# Side-chain choices in a minibinder against a Fur family regulator

The target is a Fur family transcriptional regulator from Chitinophaga, or possibly one domain of it. Its binding site combines helices bearing polar, charged and aromatic side chains with strands that expose a hydrophobic patch.

Target sequence: MARNKNTTLAEMLLSEGGLKVTPTRKAILEIILRNGYSMTNKEINCSLKNKMSRSIIYRTLQLFVERRVLCISPLCGRSLQYCIALHNSSILHFQCEKCRTITVSDAGVLIPNTIQDGNIVRQVFYRVKGLCQNCC

Starting minibinder, 79 residues: NSFYYQAQVKIKGIIRDRKTGKLRPVDIYVFIDVLDDRIVNVIVFIPDEDGDDLSKDYIKSVEVEMLGRNAFRVRVKVN

This is the structural model for those sequences.
Amino acid sequence: MARNKNTTLAEMLLSEGGLKVTPTRKAILEIILRNGYSMTNKEINCSLKNKMSRSIIYRTLQLFVERRVLCISPLCGRSLQYCIALHNSSILHFQCEKCRTITVSDAGVLIPNTIQDGNIVRQVFYRVKGLCQNCC
Amino acid sequence: NSFYYQAQVKIKGIIRDRKTGKLRPVDIYVFIDVLDDRIVNVIVFIPDEDGDDLSKDYIKSVEVEMLGRNAFRVRVKVN
């Protein structure tokens, strides 16, 4: 049995992105995995305060986006959110129109990329707005 | 039935940092909201190391032309 599911998954994501496994890279991915697969730069900075400089965190996040380990979720406020890039997956963002709470889940919807000439679909996001059960 | 999506475009830019006066590379994100094959909103974001948006200080204009489904021409002018 793997010692920690998130540690094992972080290592797999790095390998799929063609990146060497380092303590720095694992720590950033493990934080995101533990916090619902999506975090802002500020939330990550806060979680790793005193363990890692903001410059190292920023450069690592940009590398992860470049290597498609992370992606940028649809903008839903003042801050960018970095999401775990799920191969062939669609990501559902539900936003309550009243309390503004955002819930993220795997939508499992088939991607209509079969009609694109020479284009490769890497990520699909769905944004759904409505009222959560506390606000309806 | 309505079809909504948000396209993301990343552009490498160069700005003159207002604090240091030096030229500095930045990432410029352009988010394009599309409804029924028409652009309905455009948002520009330049992240700093704290995750704050610098675009108000540096972006003069953004022009977006839809060339087809999931195909855009984006032009960003900086101050």

Initially, binder Gln6, Gln8, Tyr29, Phe31, Ile43 and Phe45 lie against the target segment from Ile72 to Leu80, while binder Asp50 reaches from a loop to target Arg54. The structures are predicted, and each binding change reflects a computed assessment of the interface rather than a measurement. Every mutant is made from and compared with the reference, the best design so far.

## 1. Gln6Glu

Gln6Glu is predicted to bind worse than the starting design, which remains the reference. In the binder's first strand, glutamine rests against target Pro74 and hydrogen-bonds to the backbone of target Leu75. Glutamate lacks the amide's hydrogen-bond donor, a possible cause, although the mutant cannot be placed reliably on the target.

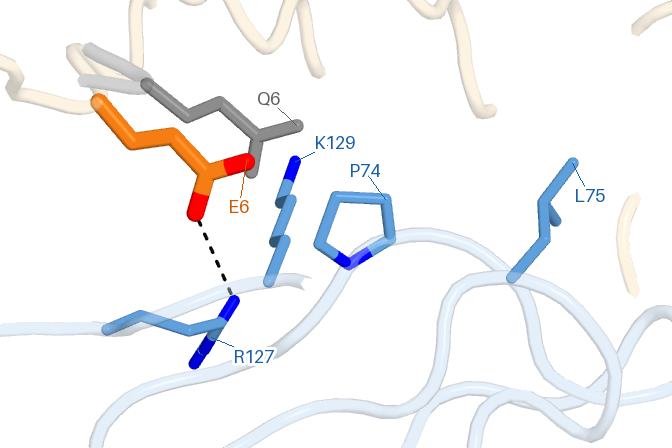
Gln6Glu near target Pro74, Leu75 and Arg127, with the old side chain gray, the new one orange and target residues blue. Each close-up shows one of several predicted models, with close polar atoms joined by dashes; the discussion ignores those that don't recur across predictions.

## 2. Phe45Met

Phe45Met underperforms in silico and is dropped. The ring, on the binder's third strand, contacts target Leu75, Arg78, Ser79 and Leu80. Flexible methionine may cover this surface less well than a flat ring, but its contacts are uncertain.

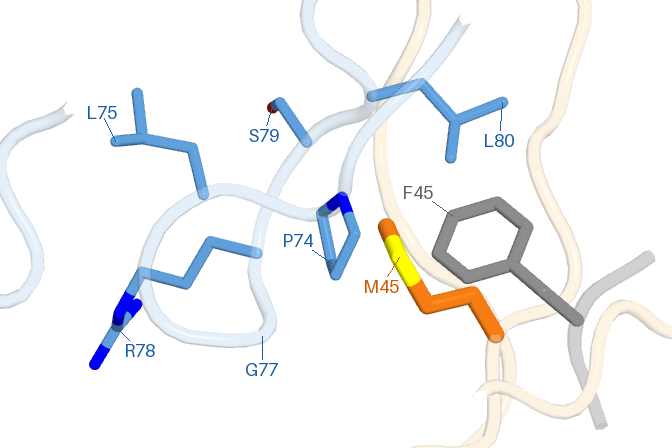
Phe45Met beside target Leu75, Arg78, Ser79 and Leu80.

## 3. Asp48Tyr

Asp48Tyr is expected to hurt, so the reference stands. This binder loop residue only grazes target Tyr58, and the mutant yields no dependable model of the complex. The contacts do not explain the loss.

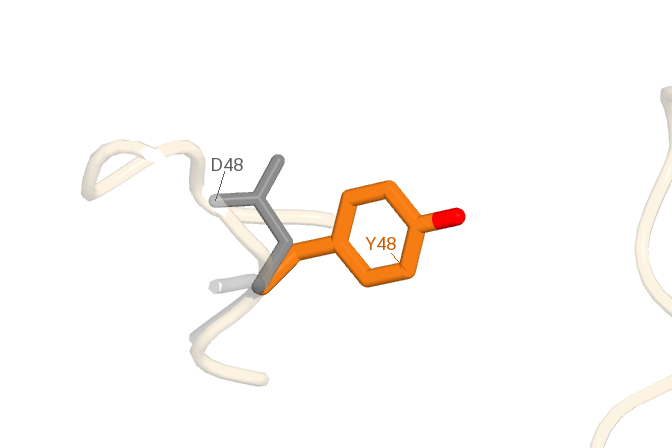
Asp48Tyr laid onto the reference pose, with no target residue close enough to draw.

## 4. Phe45Asp and Asp50Tyr

Together, Phe45Asp and Asp50Tyr are predicted to be strongly deleterious, and neither is kept. The first puts a charge where the binder's ring meets target Leu75 and Leu80; the second removes an acid beside target Arg54. Either could be costly, but their effects cannot be separated, and the mutant's binding mode is unresolved.

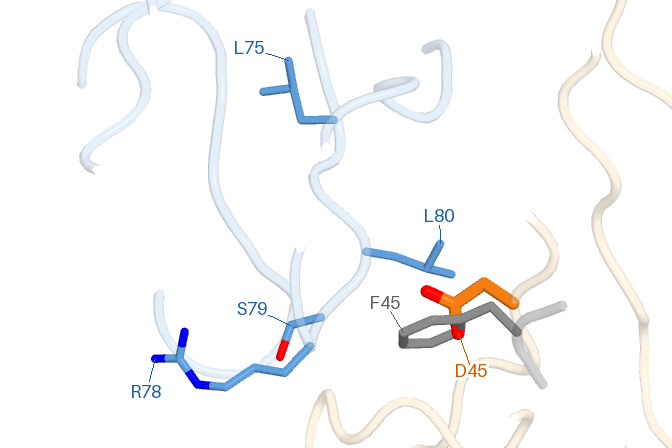
Phe45Asp with target Leu75, Arg78, Ser79 and Leu80.

## 5. Asp27Asn

The Asp27Asn mutant is predicted to bind worse and is set aside. The substitution removes a charge from the binder's second strand while roughly preserving shape. Aspartate has no persistent target contact here and the mutant has no reliable placement, leaving the cause unclear.

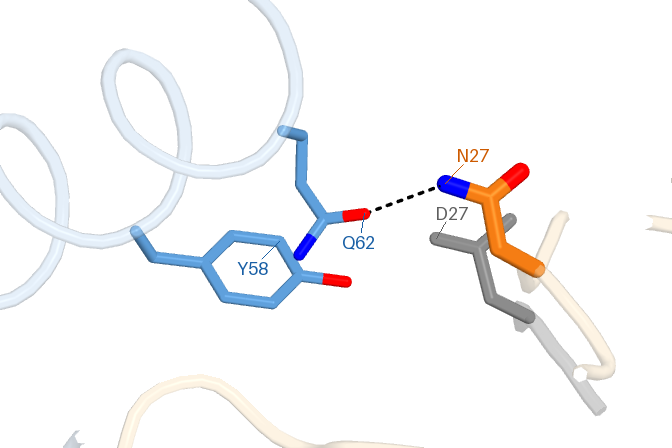
Asp27Asn near target Tyr58 and Gln62.

## 6. Phe45Tyr

Phe45Tyr is predicted to be deleterious, and phenylalanine stays. Tyrosine retains the ring that meets target Leu75, Arg78, Ser79 and Leu80 but adds a hydroxyl. That group may be hard to accommodate, though the modelled complex is too uncertain to show it.

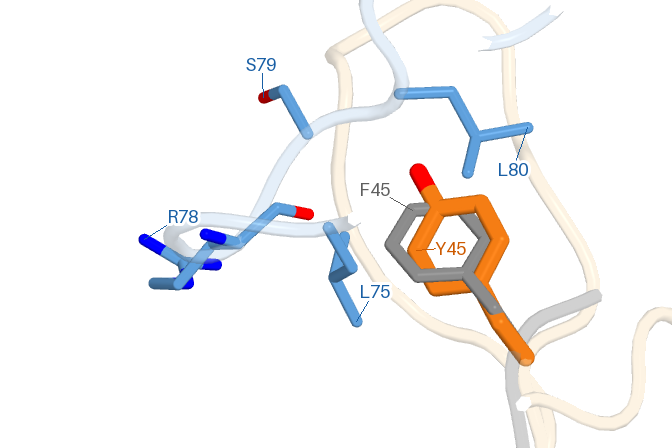
Phe45Tyr laid onto the reference pose beside target Leu75, Arg78, Ser79 and Leu80.

## 7. Phe45Leu

Phe45Leu underperforms the reference in silico and is discarded. Leucine is hydrophobic but offers less surface to the patch around target Leu75 and Leu80. Its placement is uncertain, yet the substitutions so far suggest that neither hydrophobicity nor aromaticity alone replaces phenylalanine.

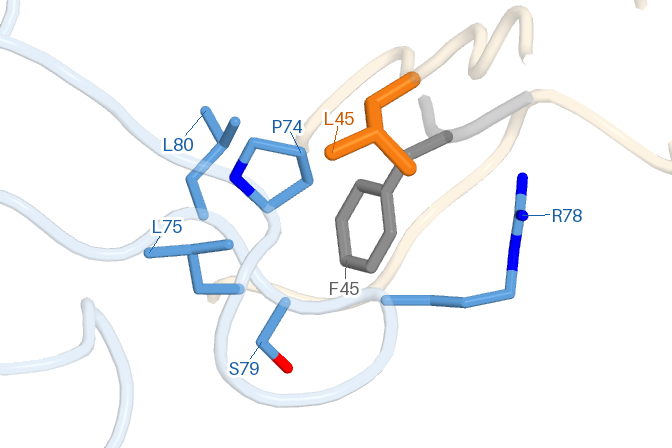
Phe45Leu among target Pro74, Leu75, Arg78 and Leu80.

## 8. Tyr29Asp

Tyr29Asp is expected to hurt binding and is not retained. On the binder's second strand, tyrosine both hydrogen-bonds to target Gln62 and lies against target Ile72. Short, charged aspartate probably cannot fill both roles, although no trustworthy arrangement emerges for this mutant.

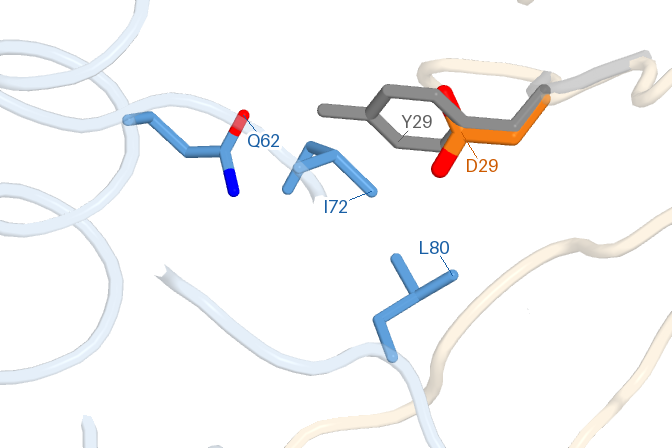
Tyr29Asp laid onto the reference pose near target Gln62, Ile72 and Leu80.

## 9. Pro47Leu

Pro47Leu is predicted to bind far better, and this mutant becomes the reference. Proline, in the binder's third strand, scarcely reaches target Tyr58 and Leu80, whereas leucine packs against both. Its longer hydrophobic side chain plausibly fills the space between the target's helix and strand.

The binder also shifts. Its Asp27 gains a hydrogen bond to target Gln62, and its Phe31 and Ile43 meet target Pro74. Binder Gln6 loses its hydrogen bond to target Leu75, and binder Gln8 and Phe31 stop packing against target Ile72 and Leu75, respectively. The benefit may therefore extend beyond local packing.

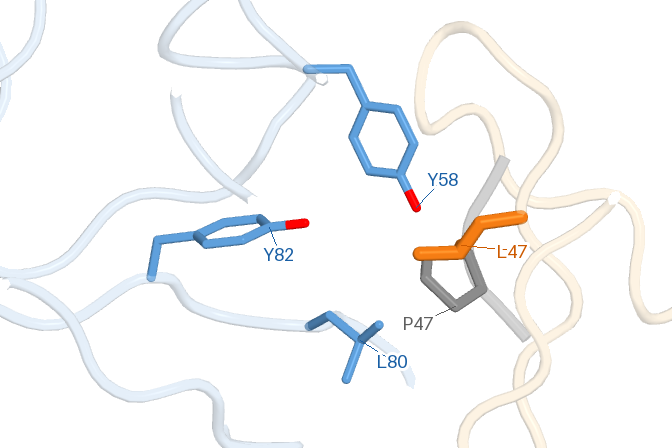
Pro47Leu with target Tyr58, Leu80 and Tyr82.

## 10. Asp27Arg and Phe31Trp

Combining Asp27Arg with Phe31Trp is predicted to be deleterious, so both are dropped. Arginine touches target Gln62 but loses aspartate's hydrogen bonds to that residue and target Tyr58. Tryptophan keeps target Pro74 and trades target Leu80 for Ile72 and Ser73. Binder Gln6 and Leu47 also lose packing against target Pro74 and Tyr58, respectively. Added bulk may disturb the fit, but neither substitution can be blamed alone.

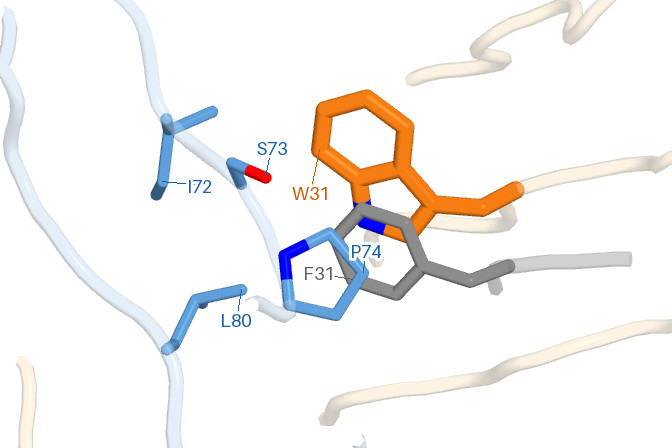
Phe31Trp beside target Ile72, Ser73, Pro74 and Leu80.

## 11. Phe31Met

Phe31Met is predicted to be neutral, leaving the reference unchanged. Methionine contacts target Ile72 in place of Pro74 and Leu80. Binder Ile43 and Phe45 lose some packing, while binder Gln6, Gln8 and Tyr29 gain contacts, so the changes may cancel.

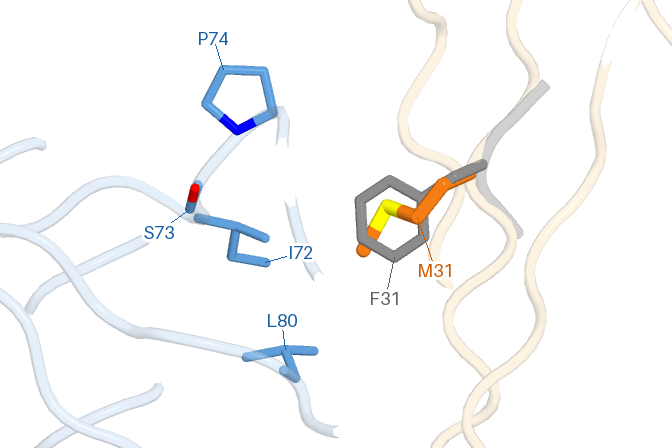
Phe31Met near target Ile72, Ser73, Pro74 and Leu80.

## 12. Asp52Glu

Asp52Glu performs about as well as the reference in silico and is not adopted. Either acid forms a salt bridge from the binder loop to target Arg54. The longer glutamate also packs against that arginine, with no evident advantage.

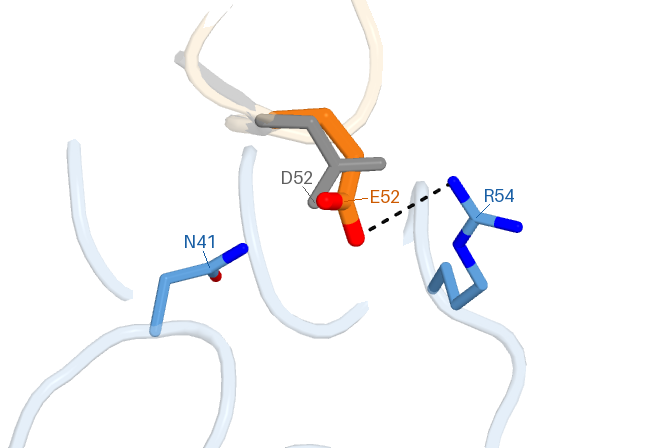
Asp52Glu with target Asn41 and Arg54.

## 13. Asp50Phe and Ala71Arg

The mutant carrying Asp50Phe and Ala71Arg outperforms the reference in silico and replaces it. In the binder loop, phenylalanine gives up a salt bridge to target Arg54 but still packs there, adds contact with target Ser55 and preserves the backbone hydrogen bond to target Asn41. Binder position 71, in the fifth strand, has no lasting target contact before or after. A ring covering the helix is a plausible explanation, but the pair shares the credit.

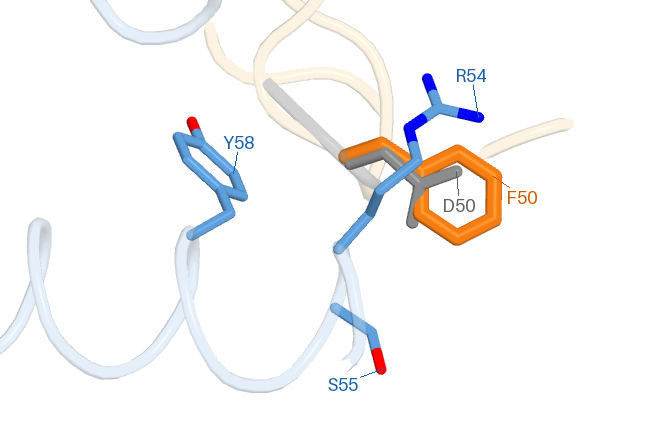
Asp50Phe beside target Arg54, Ser55 and Tyr58.

## 14. Lys77Arg

Lys77Arg is expected to make little difference and is not carried forward. The substitution conserves charge in the binder's fifth strand, where neither side chain consistently meets the target. A backbone hydrogen bond appears from binder Val44 to target Arg78 without a predicted benefit.

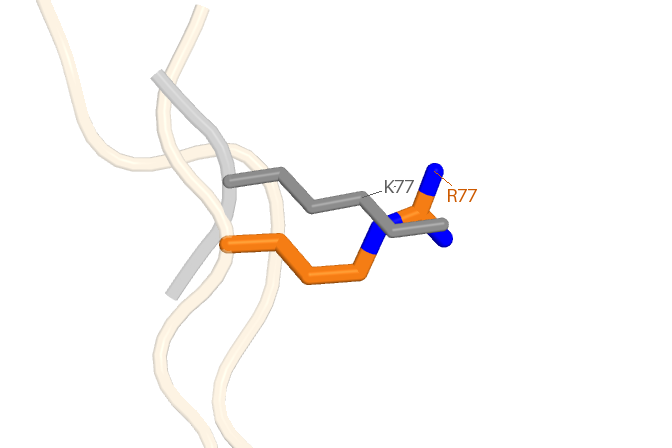
Lys77Arg, with no target residue near enough to draw.

## 15. Gly13Ala

Gly13Ala is expected to help and joins the reference. Neither residue makes steady target contact, so the effect is probably indirect: alanine restricts the backbone more than glycine and may steady the binder's first strand. Binder Lys10 and Tyr29 replace Asp27 as hydrogen-bond partners of target Gln62. The bond from binder Val44 to target Arg78 also appears, though its presence in the neutral Lys77Arg mutant suggests it is insufficient alone.

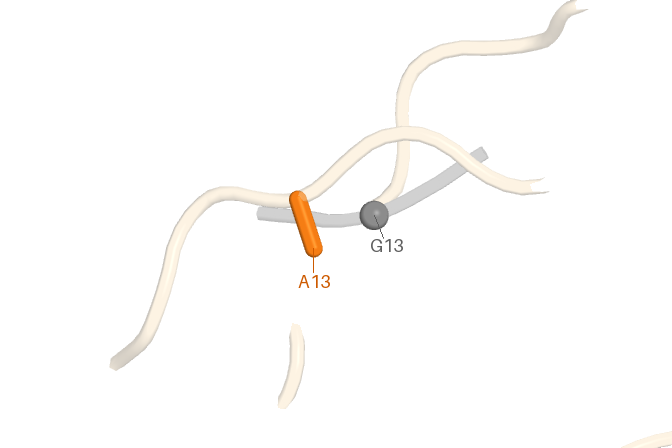
Gly13Ala, with no target residue within drawing distance.

## 16. Phe45Ser

With Phe45Ser, the design is predicted to bind worse, and the reference holds. Phenylalanine now spans target Pro74, Arg78 and Leu80, of which serine retains only Leu80. The binder shifts and gains some contacts, but its Lys10 and Tyr29 lose their hydrogen bonds to target Gln62, as does its Val44 to target Arg78. The ring thus appears to help position the whole sheet.

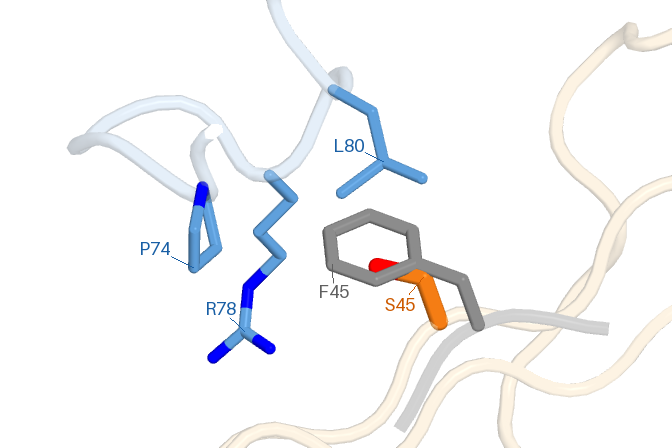
Phe45Ser with target Pro74, Arg78 and Leu80.

## 17. Gln6Ile and Asp27Leu

The pairing of Gln6Ile and Asp27Leu underperforms by a wide margin in silico and is rejected. In the reference, binder Gln6 contacts target Pro74 and hydrogen-bonds to target Arg127, while binder Asp27 hydrogen-bonds to target Tyr58. The hydrophobic replacements cannot form these bonds and merely brush the target. Among other changes, binder Leu47 loses its packing against target Tyr58. Lost polar pairing is a likely cause, with each substitution's share unknown.

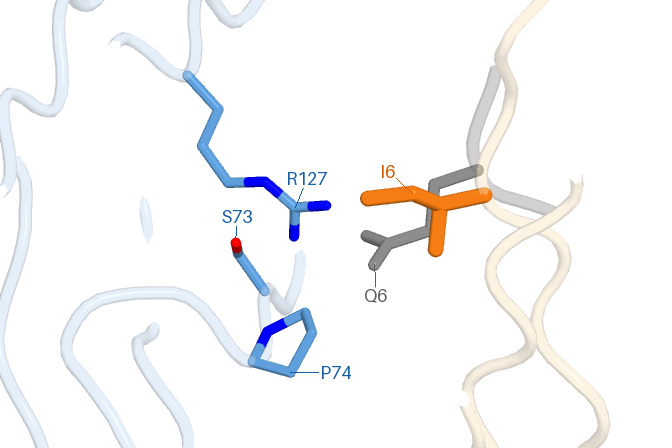
Gln6Ile near target Ser73, Pro74 and Arg127.

## 18. Phe50Leu

Phe50Leu is predicted to be deleterious, so the ring is retained. Leucine keeps the same target partners, Asn41, Arg54 and Ser55. Elsewhere, binder Phe45 gains target Ser79, but binder Leu47 parts from target Tyr58, and target Arg78 loses its hydrogen bond with binder Val44 and its salt bridge with binder Asp53. The larger ring may hold the loop in a way that supports its neighbors.

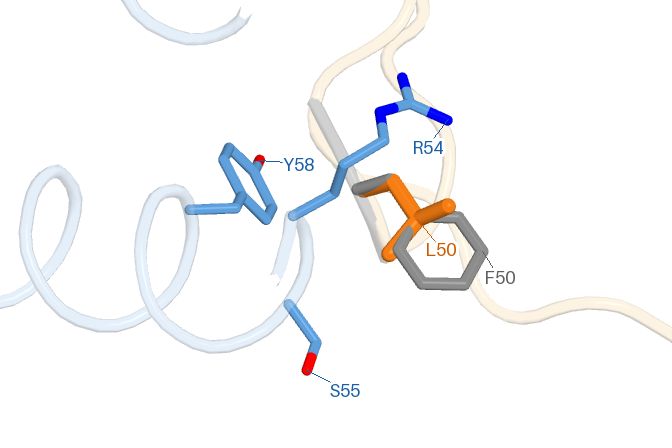
Phe50Leu beside target Arg54, Ser55 and Tyr58.

## 19. Glu49Asp

The predicted effect of Glu49Asp is neutral, and glutamate stays. From the binder loop, both acids only skim target Ser55 and Tyr58, so shortening the side chain probably sacrifices little.

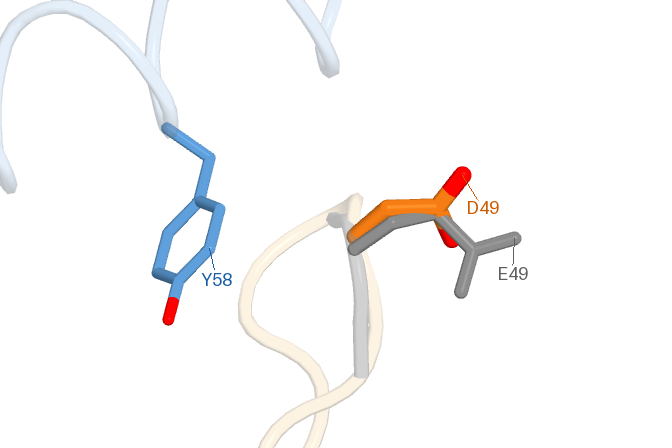
Glu49Asp near target Tyr58.

## The resulting design and the target's preferences

The best design overall carries Gly13Ala, Pro47Leu, Asp50Phe and Ala71Arg. It is predicted to bind far better than the starting design, and its interface is modelled with confidence.

Final sequence: NSFYYQAQVKIKAIIRDRKTGKLRPVDIYVFIDVLDDRIVNVIVFILDEFGDDLSKDYIKSVEVEMLGRNRFRVRVKVN

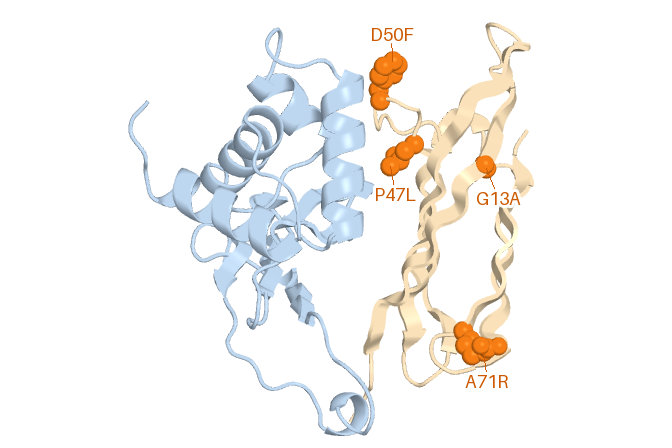
The final complex, with the target pale blue, the binder pale orange and side chains that differ from the start as orange spheres.

The predictions favor a hydrophobic center, with binder Phe31, Ile43, Phe45 and Leu47 covering the surface formed by target Tyr58, Ile72, Pro74 and Leu80. Binder position 47 benefits greatly from leucine in place of proline, position 45 prefers phenylalanine to every replacement tried, and position 31 tolerates methionine.

Around this center, the favored design supplies polar partners: binder Gln6 for target Arg127, binder Asp27 for target Tyr58, and binder Lys10 and Tyr29 for target Gln62. In the binder loop, Phe50 is preferred to leucine against the target helix, while Asp52 and Asp53 pair with target Arg54 and Arg78, respectively. Either acid serves at binder positions 49 and 52. Away from the interface, alanine is favored over glycine at binder position 13, whereas the separate value of binder Arg71 is unknown.

The predictions argue against replacing binder Phe45, making binder Gln6 or Tyr29 acidic, neutralizing binder Asp27 or putting tyrosine at binder position 48. They also disfavor enlarging binder positions 27 and 31 together and, more strongly, making both 6 and 27 hydrophobic. Overall, they favor closely fitted nonpolar side chains at the center, with hydrogen bonds and salt bridges preserved around the rim.